Designing a small binder against ribonuclease VapC

What are we trying to hold on to? The target is ribonuclease VapC from Actinomycetes bacterium, and the stretch used here may be only one domain of it. VapC proteins are best known as the toxin half of bacterial toxin-antitoxin pairs. The binder is a minibinder, a single chain of 85 residues. Structures and outcomes alike are computed predictions here, and no experiment has checked them.

Target sequence: MDPPVTRWLADSSVAVPMVQASHAAHQRVREVVGKRSVGLPAHAAVETYSVLTRLPGDARLAPGDAATLLASRFPKRLALDADTQARLVDDLAAAHVAGGAVYDAIIALTARHHRSTLLTRDSRAAATYRALGVEFELVL

Starting binder sequence: GKTQEELVEELVQELIDLDRRLDREYGPRPPSHFINVVKVLADEKLDQGILTEEEVEEVERKVLRQFAKDHGYDFEEAMEEINKL

Structure prediction before any mutation:
């Protein structure tokens, strides 16, 4: 069996502290990630950019800095496949995933399609990942 | 392959070029935004085992010295800020 193209993927709860050095969890995620090559689901990249450009005070990044940092730190971006996207609403309904959990599910289904393990710090998102049968690791 | 000295010089130049492109494309930005970029990208090299702690410190010092010159920012203040991170 061939290994996945990208073994590890982050959701925004891991990606934000990975790229914002003043984040309280920055050192912790650096320790856990270590030498791993960690990619970013396309939807998680958008979420991470949104968060970085809205942080308070000196933690905020200007749009150019945020976009460039994400491109440099996460060159590997993985998208949800067309077939899964075509069936997405039906699959979400069948799995009883609703409301804001939909966005966590998009990230999970992206990781599942690429057979990647998700790194997350968000226990609520982890419940959705578990319900969808996606491998994940909590970074505490 | 590349020597450690070449890797340090390459990263320094990449970060200086990055700052200049961002300044050209987006205009003036708070110094803290780029100081964060430098910290994160240099520390990635440390975490990957590509650069040593001493080499990362050299990258930061060289980049922030040029950054301070390019923008009229205080070099000692930039170093103080990055060292808090």
């Amino acid at each position: 069996m061939d290994p996945p193209v990208t073994r590890w993927l982050a959701d925004s709860s891991v990606a934000v502290p990975m790229v914002q050095a003043s984040h309280a969890a920055h050192q912790r995620v650096r320790e856990v990630v270590g030498k791993r090559s960690v990619g970013l689901p396309a939807h998680a990249a958008v979420e991470t950019y949104s968060v970085l450009t809205r942080l308070p005070g000196d933690a905020r990044l200007a749009p150019g800095d945020a976009a460039t940092l994400l491109a440099s730190r996460f060159p590997k971006r993985l998208a949800l496949d067309a077939d899964t996207q075509a069936r997405l609403v039906d699959d979400l309904a069948a799995a009883h995933v609703a409301g804001g959990a939909v966005y966590d599910a998009i990230i999970a289904l992206t990781a599942r399609h690429h057979r990647s393990t998700l790194l997350t710090r968000d226990s609520r998102a982890a419940a959705t990942y578990r319900a969808l049968g996606v491998e994940f690791e909590l970074v505490l | 392959g590349k020597t450690q000295e070449e890797l340090v010089e390459e990263l320094v130049q990449e970060l200086i070029d990055l700052d200049r492109r961002l300044d050209r494309e987006y205009g003036p930005r708070p110094p803290s935004h780029f100081i964060n970029v430098v910290k994160v990208l240099a520390d990635e090299k440390l975490d990957q085992g590509i650069l040593t702690e001493e080499e990362v410190e050299e990258v930061e010092r060289k980049v922030l010295r040029q950054f301070a010159k390019d923008h009229g920012y205080d070099f000692e203040e930039a170093m103080e800020e990055i060292n808090k991170l």

What does the site offer? On the target, one helical stretch brings Met18, Val19, His26, Gln27 and Arg30, and another runs from Gly64 to Arg73. Loops fill in around them: Gln20 to Ser22, Gly34 to Arg36, and Asp58 to Ala62. So there are greasy spots (Val19, Leu61, Leu69), positive charges (Arg30, Lys35, Arg73), a negative one (Asp65), and loop backbone open to hydrogen bonds.

How does the starting binder meet it? Its helix 1 lays Leu18, Leu22 and Tyr26 against target Gly64, Asp65 and Thr68. Its helix 2 does most of the rest. Asn36 hydrogen-bonds to the loop backbone, Val40 and Leu41 cover Leu69, and Asp43, Glu44 and Asp47 face the target's arginines. Between the helices, Arg29 pairs with Asp65. Each step below changes the best design so far, which we call the parent sequence.

For the p.Gln48Arg variant, which way does binding to the target change, if it changes at all?

Result: No directional change is predicted, and the parent sequence stays as it is. Position 48 lies towards the end of binder helix 2, where Gln48 only grazes target Lys35, and Arg48 does the same. Arginine and lysine are both positive, so there is probably little to gain from the swap.

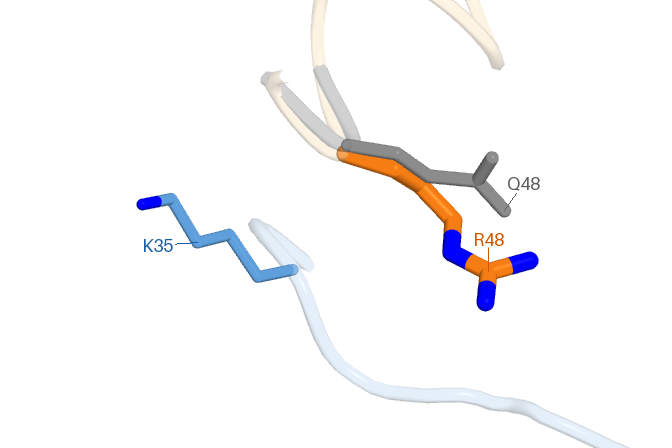
Close-up of p.Gln48Arg beside target Lys35, with the old side chain in gray, the new one in orange and the target's residue in blue. Throughout, dashed lines are the polar contacts of just the one model drawn; some don't hold up in repeat predictions, and the text doesn't count them.

Before p.Arg29Tyr/p.Val40Phe/p.Asp47Val goes on the order sheet, does it hurt binding to the target?

Result: Yes, predicted binding suffers badly, and the parent sequence is kept. In the parent, Arg29 forms a salt bridge with target Asp65, Asp47 forms one with Arg30, and Val40 sits against Val19 and Leu69. The model can't place this variant reliably, so there are no new contacts to read. Two swaps remove charges that have partners, which probably contributes, but the three can't be separated.

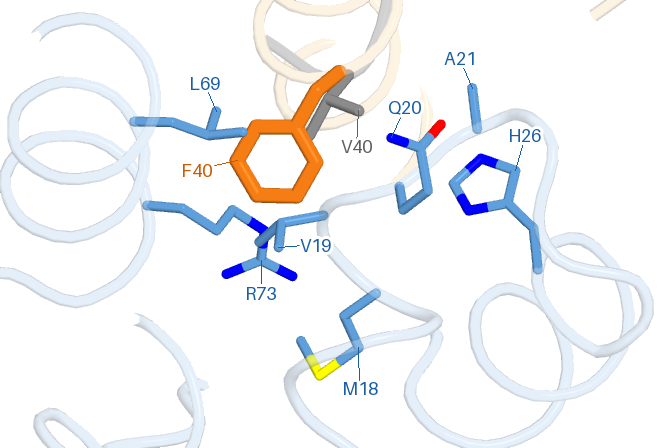
Close-up of p.Val40Phe, laid onto the earlier design's pose, near target Val19, Ala21, His26 and Leu69.

In which direction does p.Asn36Phe push binding?

Result: Downward, and a long way, in the prediction; the parent sequence stands. Asn36, in helix 2, hydrogen-bonds to the backbone of target Val19 and Ala21 and rests on Gln20 and Leu61. With phenylalanine, no dependable pose comes back. A likely reason is that the phenylalanine side chain can't make hydrogen bonds.

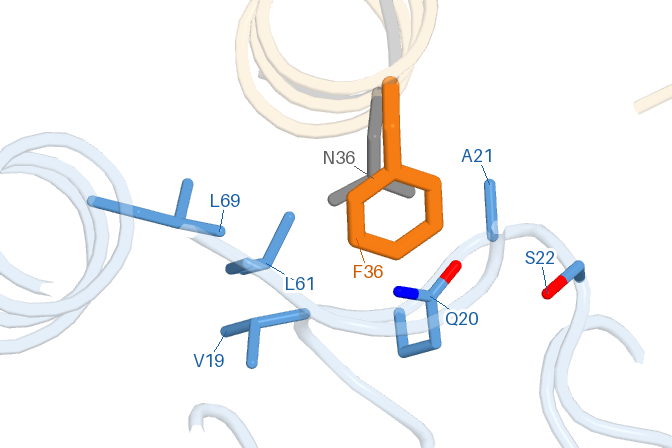
Close-up of p.Asn36Phe, laid onto the earlier design's pose, near target Val19, Gln20, Ala21 and Leu61.

Does p.Tyr26Ser/p.Val40Trp/p.Asp43Glu leave the binder binding the target better or worse than the parent sequence?

Result: Worse, by a large predicted margin, so nothing is carried forward. Tyr26 leans on target Gly64 from helix 1, Val40 sits against Val19 and Leu69, and Asp43 pairs with Arg30. The variant's pose is too uncertain to show what replaces them. Tryptophan is much bulkier than valine and may not fit, though the other two swaps could matter as much.

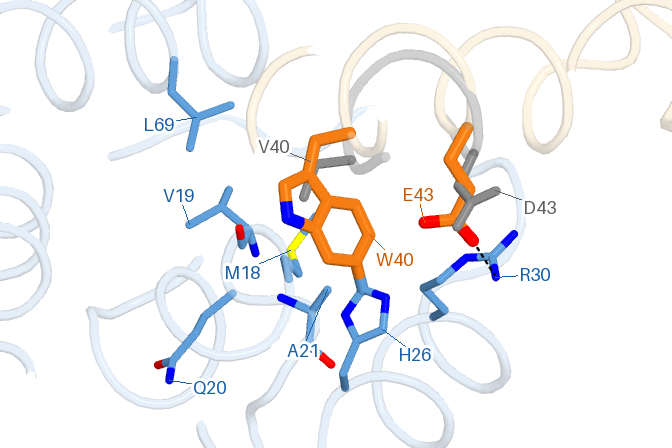
Close-up of p.Val40Trp and p.Asp43Glu near target Val19, Arg30 and Leu69.

Quick sanity check on p.Phe34Leu/p.Lys39Glu/p.Glu44Gln: gain, loss or wash?

Result: Loss, and a large one by prediction; the parent sequence remains. Gln44 still touches target Arg73 but gives up Glu44's salt bridge. Glu39 stays on Ala21 as Lys39 did, while Phe34's faint touch on Asp65 disappears. Leu22 and Val40 even gain contacts, on Thr68 and Ala21, though Asn36 loses Gln20. These changes look too mild to explain so large a fall.

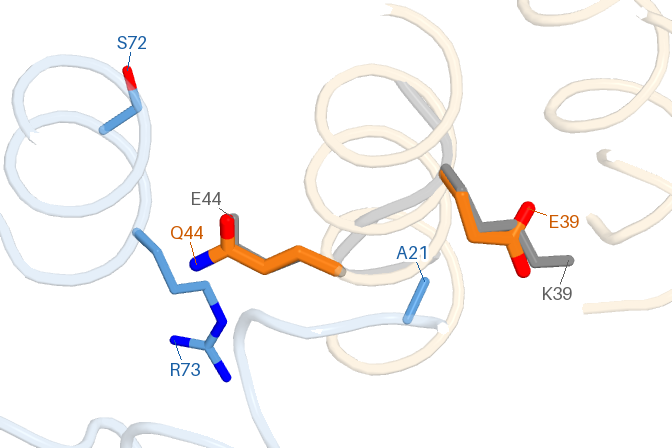
Close-up of p.Glu44Gln and p.Lys39Glu near target Ala21, Ser72 and Arg73.

How would you characterise the binding outcome of p.Glu44Asp?

Result: Improved binding is predicted, a plain gain, and Asp44 joins the parent sequence. Both acids contact target Arg73 and form a salt bridge with it. Elsewhere Leu41 now reaches Arg73 and Gln48 hydrogen-bonds to the backbone of Lys35, while Asn36 loses Gln20. Aspartate is one carbon shorter with the same charge, so perhaps it lets the neighbours settle closer.

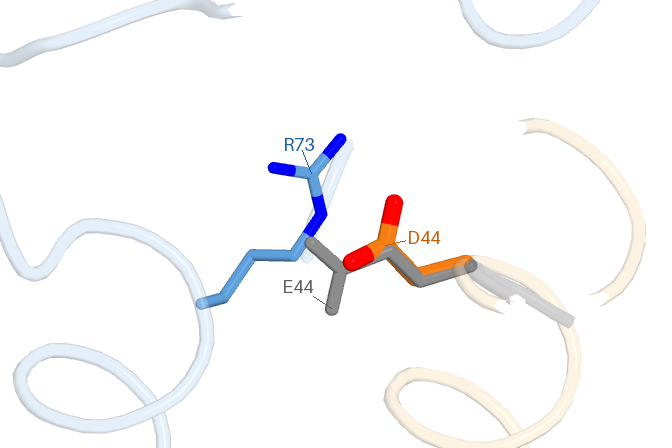
Close-up of p.Glu44Asp beside target Arg73.

For the p.Leu18Tyr/p.Lys39Asn/p.Asp44Glu variant, which way does binding move?

Result: Downward, and far, according to the prediction; the parent sequence keeps Asp44. Yet the listed contacts hold. Tyr18 rests on target Thr68 as Leu18 did, Asn39 stays on Ala21, and Glu44 keeps the salt bridge with Arg73. The contacts simply don't explain this result, and the blame can't be divided among the three swaps.

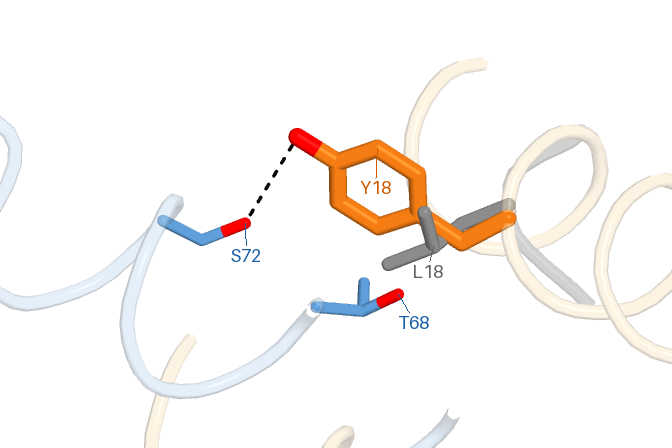
Close-up of p.Leu18Tyr near target Thr68 and Ser72.

Before ordering p.Asp43Pro, should we expect it to hurt binding to the target?

Result: Yes, predicted binding suffers heavily, and the parent sequence is unchanged. Asp43 sits mid-helix 2 and forms a salt bridge with target Arg30. Proline has no charge to offer and tends to break helices, so either effect could be at work. The model finds no trustworthy pose for the variant.

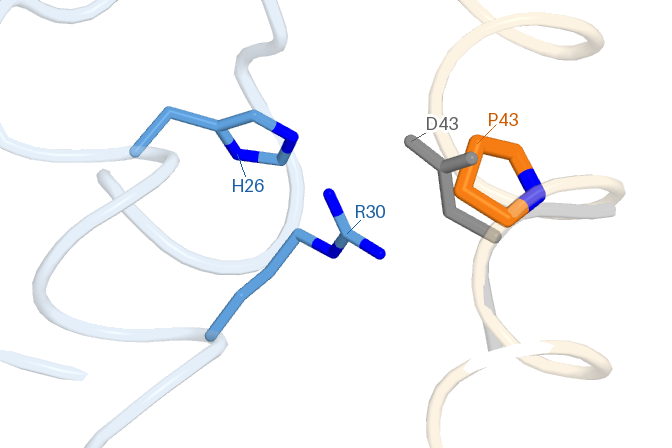
Close-up of p.Asp43Pro near target His26 and Arg30.

In which direction does p.Phe34Tyr/p.Asn36Ser/p.Gln48Arg push binding?

Result: Downward, strongly, in the prediction, so the parent sequence stays put. Ser36 only skims target Ala21, and Asn36's hydrogen bonds to the backbone of Val19 and Ala21 are gone. Arg48 loses Gln48's hydrogen bond to the backbone of Lys35, and Tyr34 makes no lasting contact. The shorter serine probably reaches less of the loop, but the step doesn't isolate it.

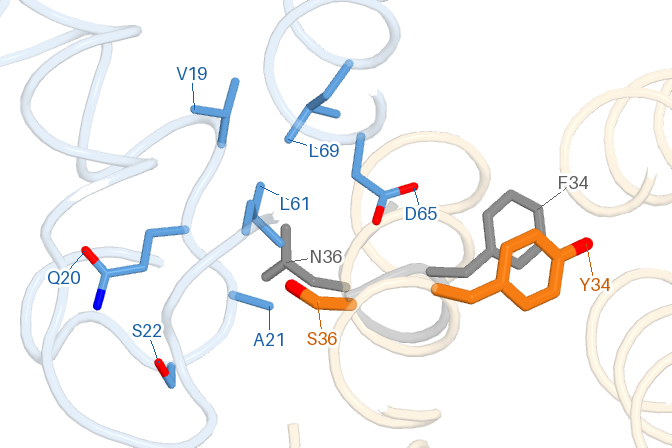
Close-up of p.Asn36Ser and p.Phe34Tyr near target Val19, Ala21, Leu61 and Asp65.

Is the binder with p.His33Ser/p.Val38Leu/p.Met79Leu better or worse at binding the target than the parent sequence?

Result: Better, by a large predicted margin, and all three swaps are carried forward. His33, early in helix 2, touches target Arg60, Leu61, Ala62 and Asp65. Ser33 touches less, but hydrogen-bonds to Asp65 and to the backbone of Ala62. Nearby, Ser32 meets Asp58, Val37 meets Asp65, and Phe34's backbone hydrogen-bonds to Asp65. Perhaps the smaller serine allows a closer fit. Positions 38 and 79 don't touch the target, yet their share of the gain is unknown.

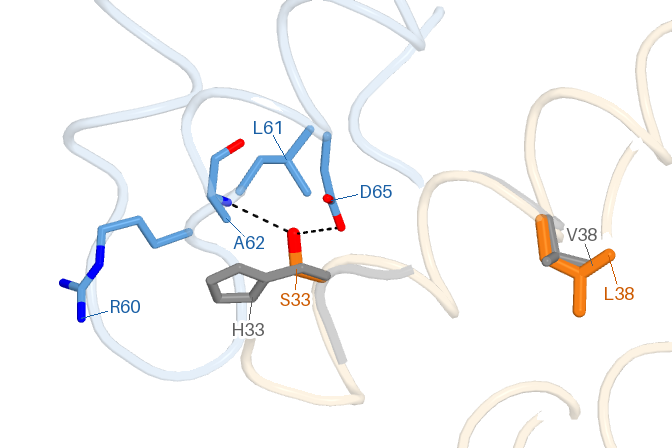
Close-up of p.His33Ser and p.Val38Leu near target Arg60, Leu61, Ala62 and Asp65.

Quick check on p.Asp23Phe/p.Pro31Arg/p.Asp44Gln: gain, loss or wash?

Result: Wash; predicted binding is about the same, and the parent sequence is retained. Positions 23 and 31 make no steady contact with the target before or after. Gln44 still touches target Arg73 without the salt bridge, and Arg29 packs less well on Asp65. The lost charge pair seems to cost little here, unless another swap offsets it.

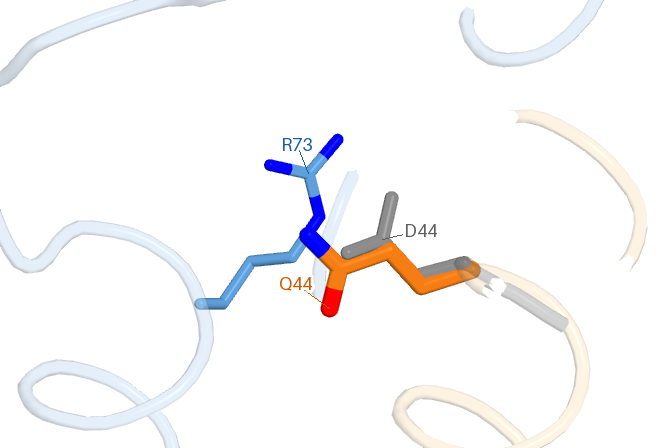
Close-up of p.Asp44Gln beside target Arg73.

What is the binding outcome of p.Arg21Ala/p.Asn36Gln/p.Leu41Gly?

Result: Impaired binding is predicted, a plain loss, and the parent sequence holds. Gln36 moves its hydrogen bonds from the backbone of target Val19 and Ala21 to that of Asp58 and Ala59. Gly41 drops Leu41's contacts with Leu69, Ser72 and Arg73. Glycine has no side chain to cover a greasy surface, a likely part of the loss, though the swaps came together.

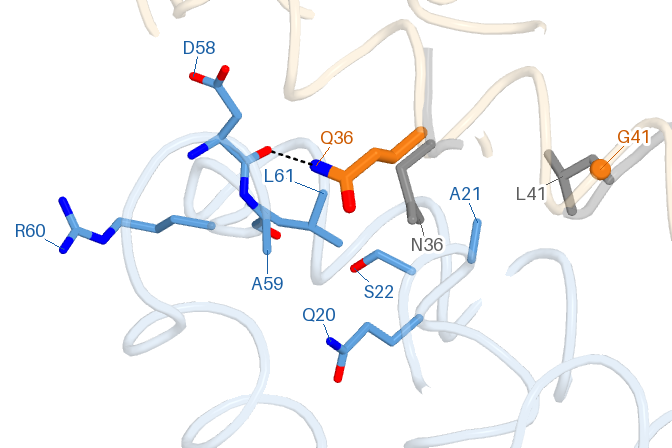
Close-up of p.Asn36Gln and p.Leu41Gly near target Ala21, Asp58, Ala59 and Leu61.

For the p.Gly49Asn variant, is there any change in binding, and in which direction?

Result: No directional change is predicted, and Gly49 stays in the parent sequence. This loop position just after helix 2 brushes target Lys35 with either residue. With so little contact, there is probably little for the swap to alter.

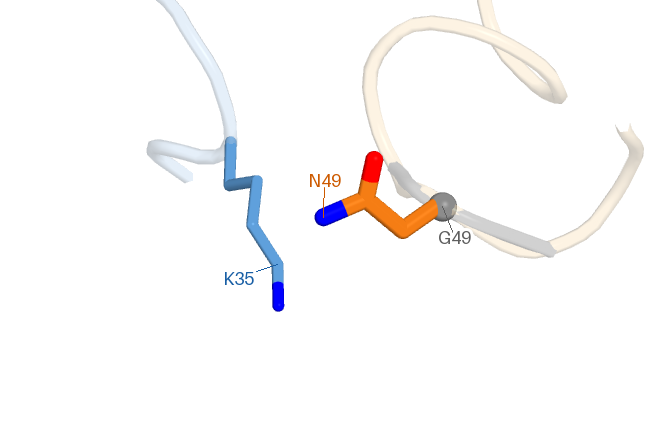
Close-up of p.Gly49Asn beside target Lys35.

Before p.Gln48Thr reaches the order sheet, does it hurt binding to the target?

Result: No, it is essentially neutral by prediction, and the parent sequence keeps Gln48. Gln48 rests on target Lys35, while the shorter Thr48 hardly reaches it. That contact appears to carry little weight.

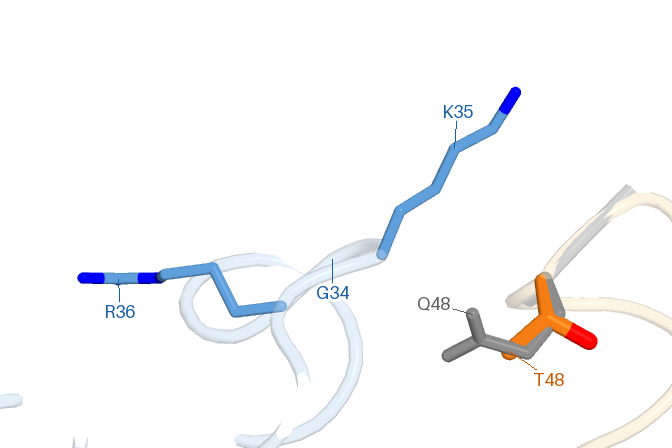
Close-up of p.Gln48Thr near target Gly34, Lys35 and Arg36.

Which way does p.Leu22Met/p.Tyr26His/p.Arg29Leu push binding?

Result: Downward, by a wide predicted margin; the parent sequence is untouched. Leu29 still touches target Asp65 but can't form Arg29's salt bridge, and it loses Ala62. Met22 keeps Asp65 and Thr68 but not Gly64, while His26 stays on Gly64. The missing positive charge is a likely contributor, not a proven one.

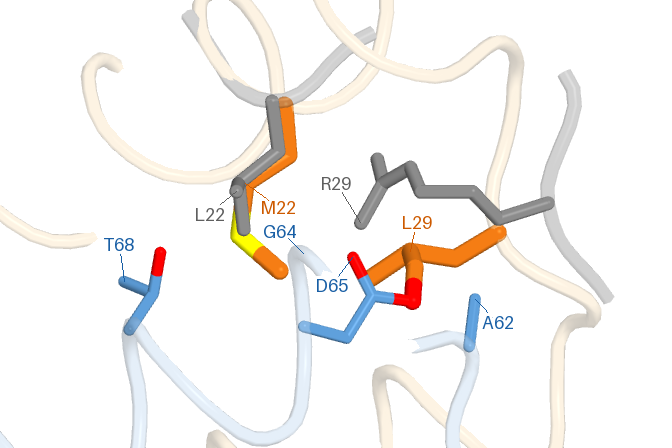
Close-up of p.Leu22Met and p.Arg29Leu near target Ala62, Gly64, Asp65 and Thr68.

Does p.Asp44Gln leave the binder better or worse than the parent sequence at binding the target?

Result: Neither; predicted binding looks about equal, and Asp44 stays. Gln44 keeps touching target Arg73 but has no charge for a salt bridge. Tested alone, the swap suggests that this charge pair isn't essential in the current parent.

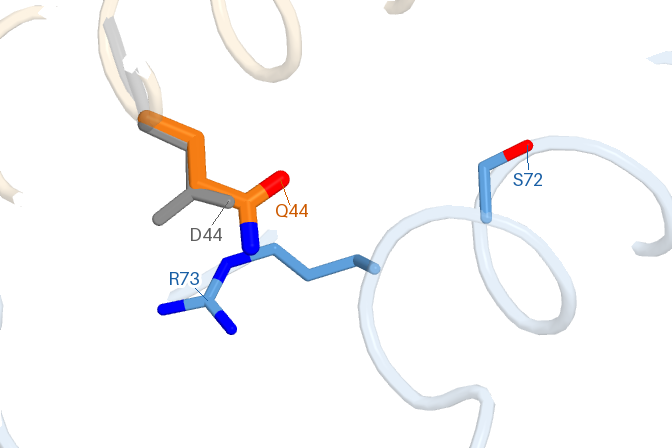
Close-up of p.Asp44Gln near target Ser72 and Arg73.

What about p.Asp47Trp: gain, loss or wash?

Result: Loss, a plain one by prediction, so the parent sequence keeps Asp47. Trp47 packs against target Arg30 and Glu31, but the salt bridge from Asp47 to Arg30 is gone. Binder Glu81 also ends up near target Asp58, negative beside negative. Extra ring contact probably doesn't make up for the lost charge pair.

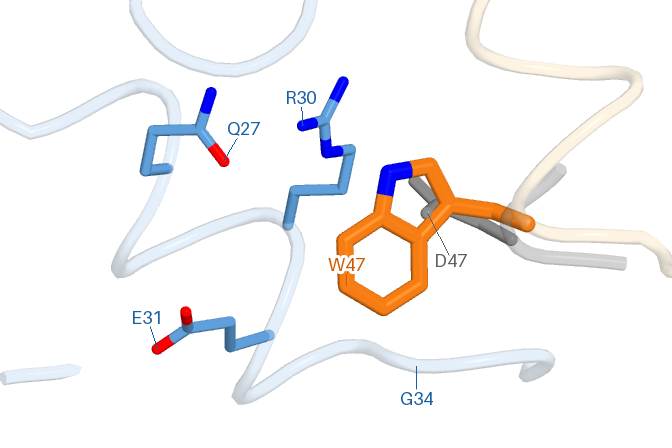
Close-up of p.Asp47Trp near target Gln27, Arg30, Glu31 and Gly34.

How does binding come out for p.Leu22Tyr/p.Ser32Val/p.Val40Met?

Result: Impaired binding, severely so in the prediction, and the parent sequence stands. Met40 actually gains contacts, reaching target Ala21 and His26. Against that, Tyr22 loses Thr68, Val32 loses Ser32's hydrogen bond to the backbone of Asp58, and Asn36 gives up its bond to Val19. Valine's side chain can't hydrogen-bond, which may be part of the cost.

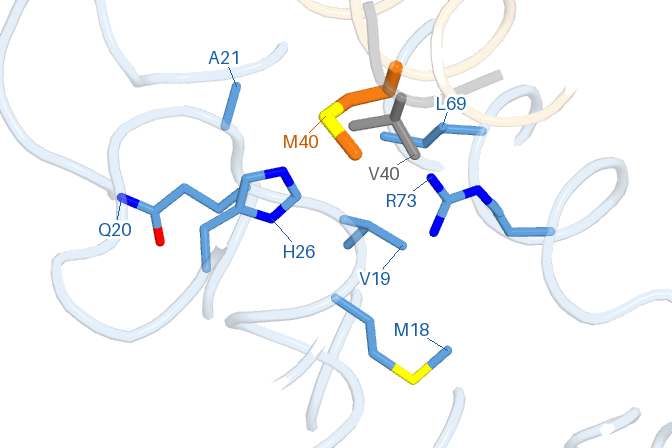
Close-up of p.Val40Met near target Val19, Ala21, His26 and Leu69.

Where does that leave us? The best design overall is the start plus p.His33Ser/p.Val38Leu/p.Glu44Asp/p.Met79Leu, and its predicted binding is far better than the start's.

Final binder sequence: GKTQEELVEELVQELIDLDRRLDREYGPRPPSSFINVLKVLADDKLDQGILTEEEVEEVERKVLRQFAKDHGYDFEEALEEINKL

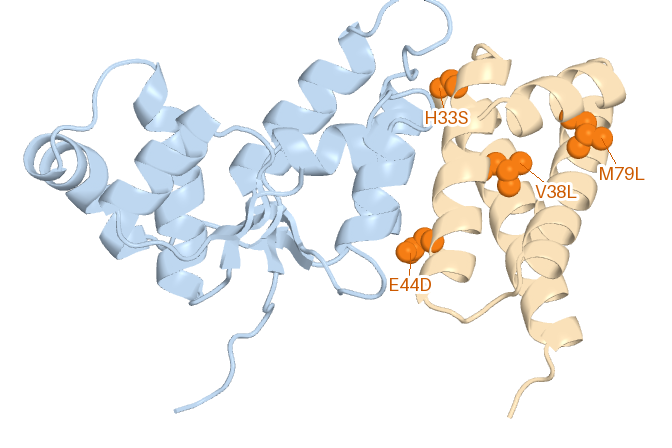
The whole final complex, with the target in pale blue, the binder in pale orange, and the side chains that differ from the start shown as orange spheres.

So what does this target want from a binder? The predictions favor a helix 2 that keeps acids facing the target's arginines. Asp43 and Asp47 both pair with Arg30, and the single swaps tried there lose ground. Position 44 is more forgiving: aspartate beats glutamate in the one clean comparison, yet glutamine later matches aspartate.

At position 36 they favor asparagine, which hydrogen-bonds to the target's loop backbone. Phenylalanine fails alone, and serine and glutamine appear only in losing combinations. At position 33, a small polar serine goes with the largest gain, but it arrived with two other swaps.

Leu22, Val40 and Leu41 supply greasy contact, and Arg29 answers Asp65. Every combination that changes any of them does worse, so keeping them is the safer reading, although none was tested alone. Positions 48 and 49, beside Lys35, tolerate the single swaps tried and offer little to gain.

What should we avoid? The predictions warn against proline within helix 2, against aromatic residues in place of Asn36 or Asp47, and against counting contacts as if more were always better.